The target is a flavodoxin-like domain-containing protein from Streptomycetaceae.

Target sequence: MTSVLVGYATAHGSTRSIAERIAARLSDGGLRAVTRPLEALTAADLDAYDAYVIGSAVHDMAWLPEARRFTDAHGAALARHPLWIFSVGMADAVPGPRDRVAALEERKITGKFVERLHPRGRRLFSGVIAPEHLTVPGRLKMKAMGIRYGDYRDWDAVDAWAAEITAALGSAEAA

Starting minibinder: EREREREERELVRRIMRRFAELILEEARSSSSGSSKDRAEAIEALLKLLEAYRKGHDPDEILLGFFYPPP

Predicted structure:
């Protein structure tokens, strides 16, 4: 049975929920999937699994500091294994042309470090936007933009991506 | 396309103006104990104004609003 570690960095829980959903769907597909926060992983954990799914919430156009530290410290180990990455941002909350914003967001957030990690796939999801998650300047920015708080998670998109990962690992196993 | 870019720059200006107004409203309603929040908000606005003045892509400026610094 192929084992998959789904590692995440989250500020307020929505990225954790997405990681947990991915792991559940991988398990439904016949894989052994577990979730762990990135800050709890050690070097030994990076050789304990057959494949890795690593994701982070996005603040200030970047992965969270602990996720960036993790990829800096463990990038070579991650690159030796089948790897998928995901980011959790706010693209679906943005007024206007969401496809352009999402593409720009992906390039800005993950572009350079993707070359170092050689992931087999990457995806951008939207999370939960709540006023209690923001600082005063952040809430003022949201008001200035006219952004509605709410749950922007797209579970169909998350499930479809987990199915793609399952298929990719299943094909390799069957060969 | 040139018209769309002009409309996007107009949107950015409107949003930055609204942000500045909200900062001023916050300053008037807060005690001196809120000065750190106000300074952070002003710094954020100044960064966006600098990007706008330098002619940065309107989409990049809008993303700066969606992803405030930690």
């Amino acid at each position: 049975m192929t084992s998959v570690l789904v590692g995440y960095a989250t500020a307020h829980g929505s990225t954790r929920s997405i990681a947990e959903r991915i792991a559940a769907r991988l398990s439904d597909g016949g894989l052994r999937a577990v979730t762990r926060p990135l800050e709890a992983l050690t070097a030994a954990d990076l050789d304990a699994y057959d494949a890795y799914v690593i994701g982070s919430a996005v603040h200030d156009m970047a992965w969270l500091p602990e996720a960036r530290r993790f990829t800096d410290a463990h990038g070579a180990a991650l690159a030796r294994h089948p790897l998928w990455i995901f980011s959790v941002g706010m693209a679906d909350a943005v007024p206007g042309p969401r496809d352009r914003v999402a593409a720009l967001e992906e390039r800005k957030i993950t572009g350079k470090f993707v070359e170092r990690l050689h992931p087999r796939g990457r995806r951008l999801f939207s999370g939960v936007i709540a006023p209690e998650h923001l600082t005063v300047p952040g809430r003022l920015k949201m008001k200035a933009m006219g952004i509605r708080y709410g749950d922007y998670r797209d579970w169909d998109a998350v499930d479809a991506w987990a199915a793609e990962i399952t298929a990719a690992l299943g094909s390799a196993e069957a060969a | 396309e040139r018209e769309r870019e002009r409309e996007e720059r107009e949107l950015v200006r409107r949003i930055m103006r609204r942000f500045a107004e909200l900062i001023l409203e916050e300053a008037r309603s807060s005690s001196s104990g809120s000065s750190k929040d106000r300074a952070e908000a002003i710094e954020a606005l100044l960064k966006l104004l600098e990007a706008y003045r330098k002619g940065h892509d309107p989409d990049e400026i809008l993303l700066g609003f969606f992803y405030p610094p930690p």

All the structures and binding outcomes here are computed predictions, and none has been measured.

The first step is L22F in helix 1 of the binder, where the leucine rests against the target's K143 and A144. Compared with the starting design, this mutation is predicted to reduce affinity sharply. The variant has no reliable placement on the target, so there are no new contacts to inspect. A rigid ring may be too bulky to lie against this target helix.

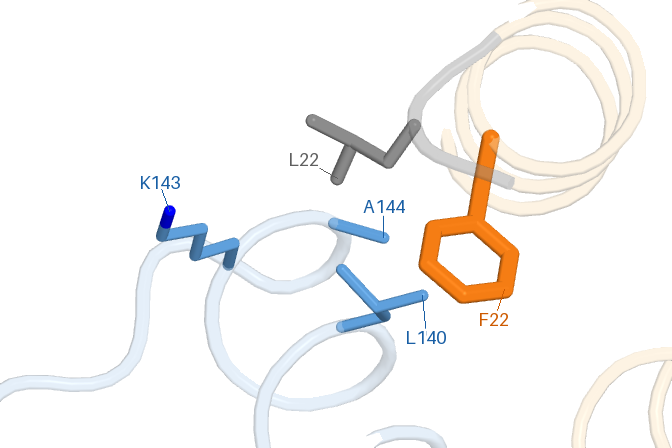
L22F beside target L140, K143 and A144, with the old side chain gray, the new one orange and target residues blue. Each close-up shows one of several predicted models, with close polar atoms joined by dashes; the description keeps to bonds found in a majority of the models.

Next door, I23F replaces a binder isoleucine that only grazes target L140. The variant is expected to fall far short of the working design, still the starting sequence, in binding the target. It too fails to dock convincingly. So slight a contact hardly explains this, though the ring might disturb the packing between the binder's own helices.

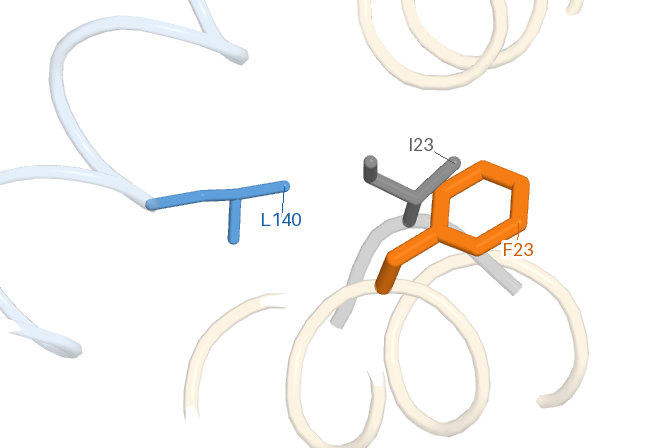
I23F with target L140.

In helix 3, F66P removes a ring that lies against target M90, V94, P95, M145 and I147. If the binder takes on this proline, its engagement with the target will likely be preserved. The pose shifts, with P66 meeting target K141. Binder F65 gains a backbone hydrogen bond to K141, while binder E40 and Y67 reach target P137 and M142, respectively. These gains may offset the missing ring and a few other lost contacts. With no net advantage, F66 stays.

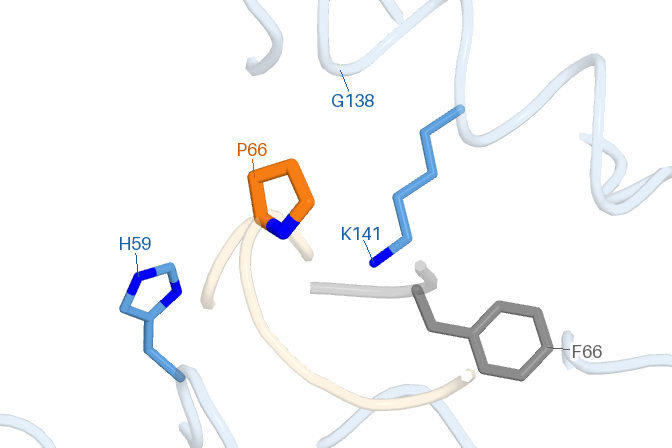
F66P with target H59, G138 and K141.

The next step combines F19I, D59K and E60Y. Binder F19 sits on target L140 and K141, binder D59 forms a salt bridge with target R100, and binder E60 pairs with target K108 while touching L104. The triple mutant should bind much less avidly than the working design. No dependable pose emerges. Trading two acids for a lysine and a tyrosine plausibly suits this basic surface poorly, but the smaller residue at 19 could equally be responsible.

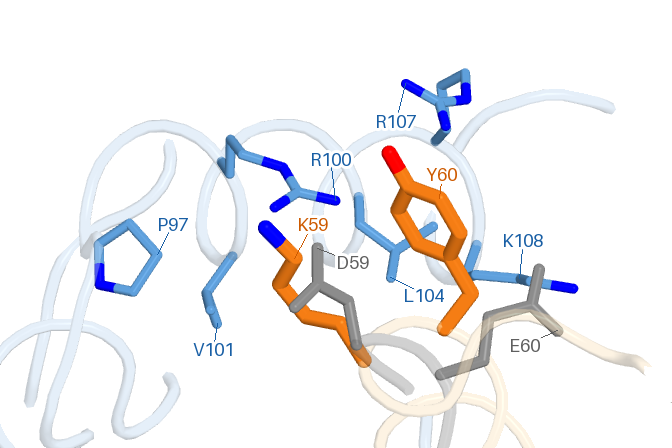
D59K and E60Y near target R100, L104 and K108.

L22N returns to the binder leucine on target K143 and A144. It is predicted to reduce affinity greatly, and the complex cannot be modelled with confidence. Since both a larger aromatic and a small amide fare badly, I infer that this spot needs roughly leucine's shape as well as its hydrophobicity.

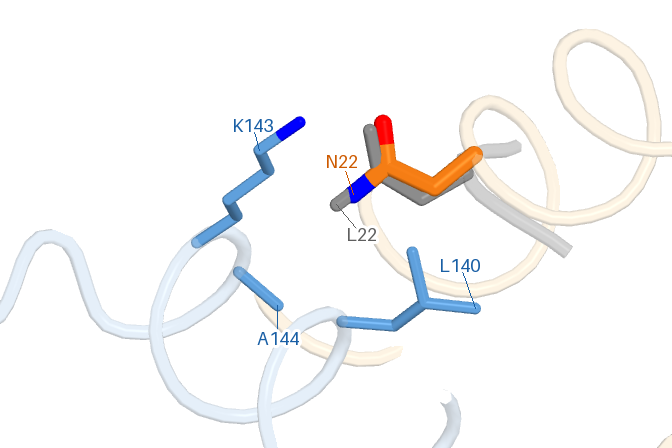
L22N with target L140, K143 and A144.

One helical turn earlier, binder R18 leans on target A144. Given R18M, the variant is expected to bind far more weakly than the working design. Its position on the target is uncertain. Methionine keeps a long, flexible chain, which suggests that the arginine's charged tip matters.

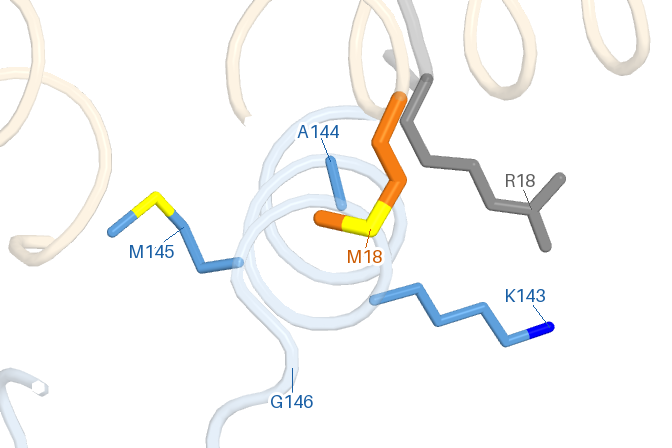
R18M with target K143, A144, M145 and G146.

R18W puts a broad aromatic ring in place of that same arginine against target A144. With it, engagement will likely be severely impaired. Again there is no trustworthy pose, so extra hydrophobic surface does not seem to replace what arginine supplies.

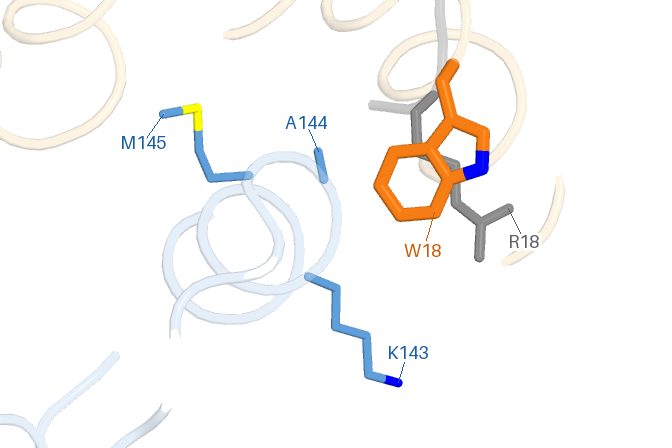
R18W with target K143, A144 and M145.

R18I swaps the arginine on target A144 for a short, branched side chain. This mutant should bind far less avidly than the working design, and it also lacks a credible pose. Hydrophobic residues of quite different shapes all do poorly here, perhaps because the position needs to stay polar. The contact with A144 alone does not explain it.

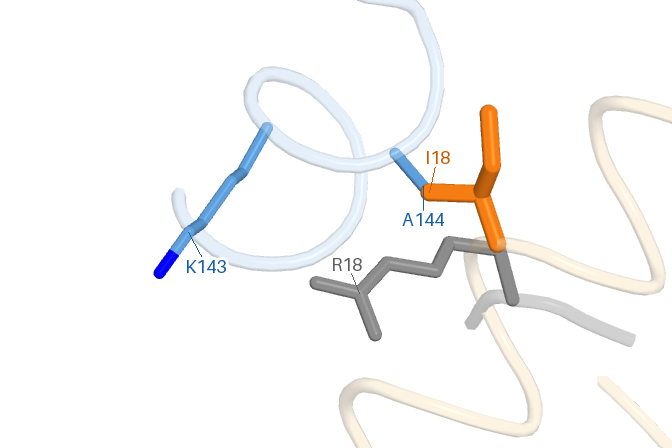
R18I with target K143 and A144.

Further along helix 1, E26I replaces a binder glutamate that touches target V136. The mutation is predicted to cause a large drop in affinity, with no well-defined complex. Isoleucine beside valine looks reasonable, and the contacts offer no explanation. Glutamate's reach or its greater helix propensity may count. The working design is still the starting sequence.

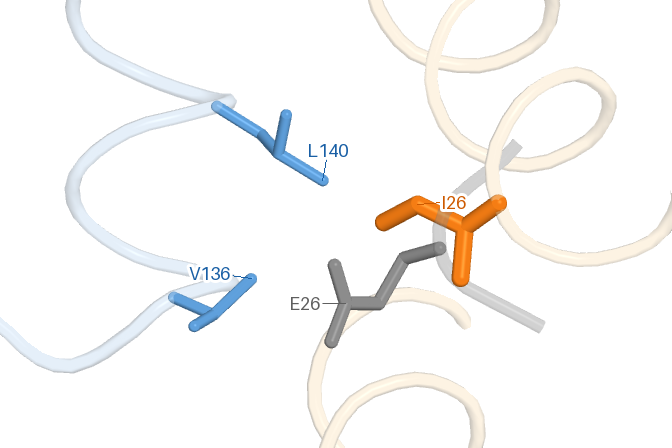
E26I with target V136 and L140.

P70N changes the binder's final residue, a proline with no persistent target contact. This variant is expected to surpass the working design in binding the target. N70 only brushes target H12, but binder E40 now meets target P137 and the backbone of binder F65 hydrogen-bonds to target K141, while binder Y67 leaves target H59. The benefit is probably indirect, with a less constrained tail letting the binder settle differently. P70N is carried forward.

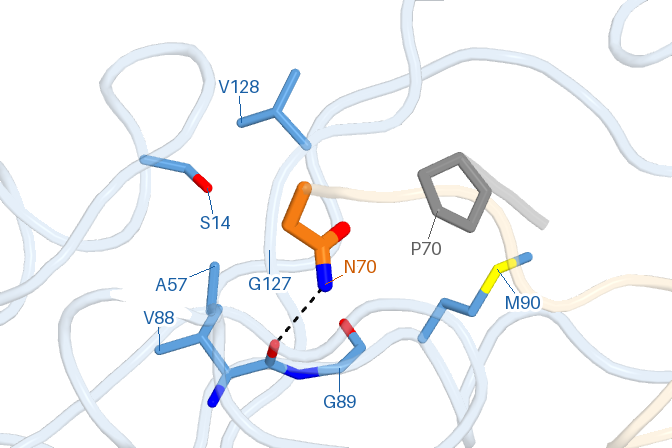
P70N with target residues including S14, A57, G89 and M90.

D37E, D57N and F65Q come together. In the working design, binder D37 touches target V136 and P137, binder D57 pairs with target R100, and binder F65 both lies against and hydrogen-bonds to target K141. If the binder takes on all three, its engagement will likely be badly impaired. The pose shifts: E37 keeps only V136, N57 has no lasting partner, and Q65 just grazes target D60. Losing the salt bridge and the hold on K141 could each be costly, but their effects cannot be separated, and none of the mutations is kept.

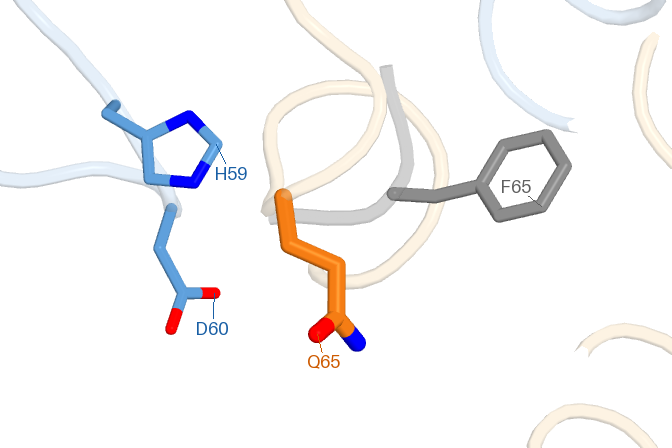
F65Q with target H59 and D60.

D59I, in helix 3, replaces a binder aspartate that forms a salt bridge with target R100. The mutant should bind more avidly than the working design. I59 nestles against target P97, R100, V101 and L104, a largely nonpolar patch if we include the arginine's aliphatic stem. Covering it seems worth more than the ion pair, especially with other binder acids available to R100. Binder E8 and L11 also reach target P97 and P95, although some contacts toward the tail lapse. D59I joins the working design.

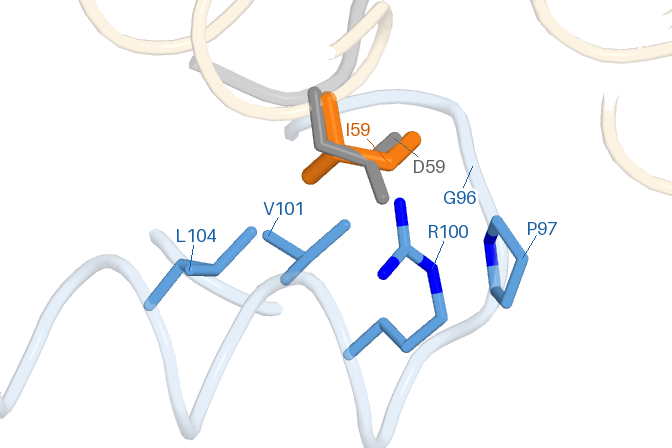
D59I with target G96, P97, R100, V101 and L104.

The next step makes G64D, P68T and P69N. Binder G64, in helix 3, has no stable target contact. In the tail, P68 skims target D60 and K141, and P69 skims D60. Together, the mutations are predicted to enhance affinity over the working design. D64 forms a salt bridge with target K108, T68 makes a backbone hydrogen bond to target K141, and N69 makes one to target D60. Binder N70 also pairs backbone to backbone with D60, while E8 and L11 lose their recent contacts. Replacing prolines frees the chain and supplies amide hydrogens, which plausibly helps the tail attach. The added acid may help too, so the credit is shared, and all three are kept.

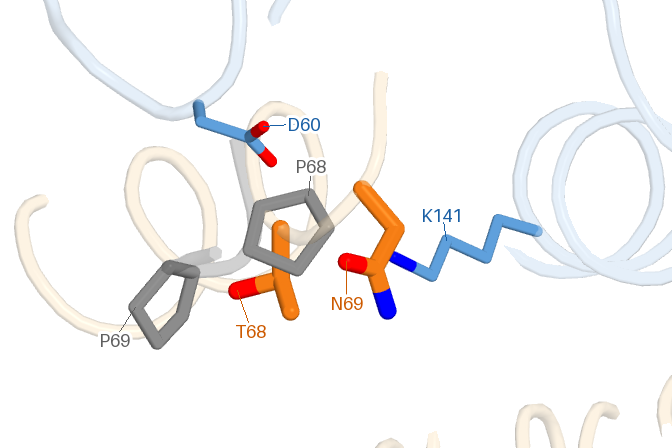
P68T and P69N with target D60 and K141.

E10A alters a helix 1 glutamate of the binder that makes no sustained contact with the target. The variant is expected to bind about as well as the working design. The alanine makes no lasting contact either, consistent with a position outside the interface. E10 is retained.

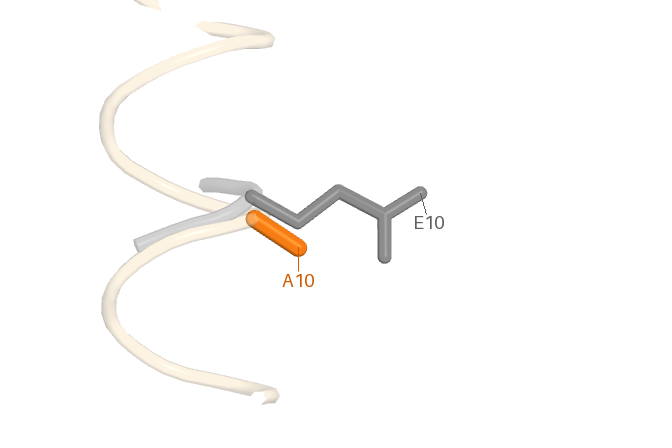
E10A, with no target residue near enough to be drawn.

F65V shrinks the binder ring that lies on target K141 and M145, at a position that also makes a backbone hydrogen bond to K141. With this mutation, engagement will likely be impaired. Valine keeps both interactions with K141 but no longer reaches M145, and binder E40 loses target P137. Small gains elsewhere apparently do not compensate. The ring's reach seems to matter, and valine is also less comfortable in a helix, so F65 stays.

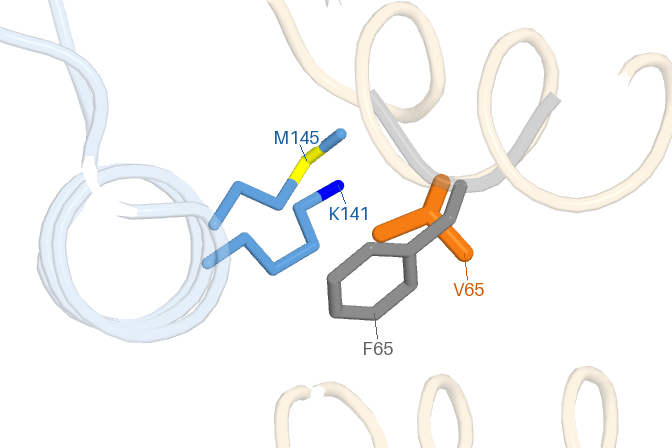
F65V with target K141 and M145.

Another step combines S35P, F65V and Y67F. Binder S35, in helix 2, has no regular target contact, and F65 sits on target K141 and M145. Binder Y67 lies against target V58, M61 and E105, hydrogen-bonds to E105 and the M90 backbone, and pairs its own backbone with target D60. This mutant should bind less avidly than the working design. P35 stays clear of the target, and V65 keeps only its backbone bond. F67 loses the tyrosine's hydrogen bonds and lies instead against target M61, M90, V94 and M145. The hydroxyl probably helps position the ring, but F65V is already unfavorable alone, so the cost of Y67F or S35P is unknown. None is adopted.

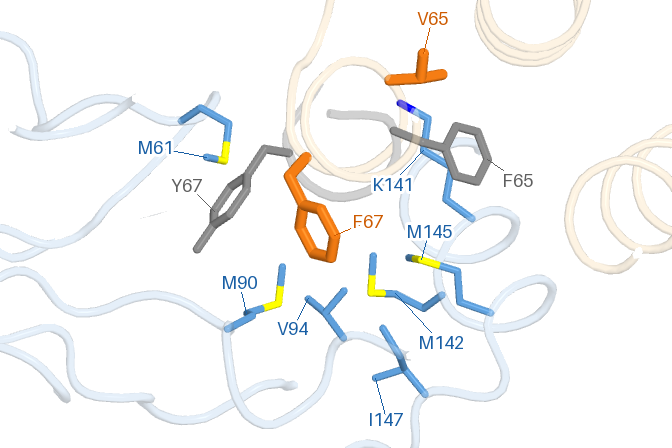
F65V and Y67F with target residues including M61, M90, V94, K141 and M145.

The best design therefore carries D59I, G64D, P68T, P69N and P70N. It is predicted to bind far better than the start, with a confidently modelled interface.

Final sequence: EREREREERELVRRIMRRFAELILEEARSSSSGSSKDRAEAIEALLKLLEAYRKGHDPIEILLDFFYTNN

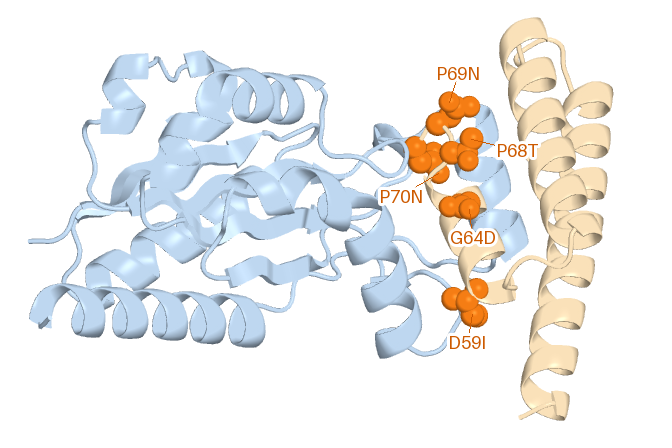
The final complex, with the target pale blue, the binder pale orange and the side chains that differ from the start as orange spheres.

For this target, the predictions favor a hydrophobic core with acidic edges and a tail free to hydrogen-bond. Binder I15, F19 and L22 cover the target helix from L140 to M145, with leucine preferred at 22 over a ring or an amide. In helix 3, binder position 59 favors an aliphatic side chain such as isoleucine against target P97, V101 and L104, alongside L62 and L63. Binder F65 is best left large enough to span target K141 and M145, and Y67 offers a hydroxyl near target M90 and E105. Binder F66 fills a methionine-rich patch, although proline was tolerated there in the starting design.

Around that core, the favored design points acids at binder positions 8 and 57 toward target R100, and at 60 and 64 toward target K108. It has polar residues rather than prolines at 68 to 70, making backbone hydrogen bonds with target K141 and D60. The predictions argue against hydrophobic replacements for binder R18, isoleucine at 26 and a ring at 23, even though those residues make only modest contact with the target.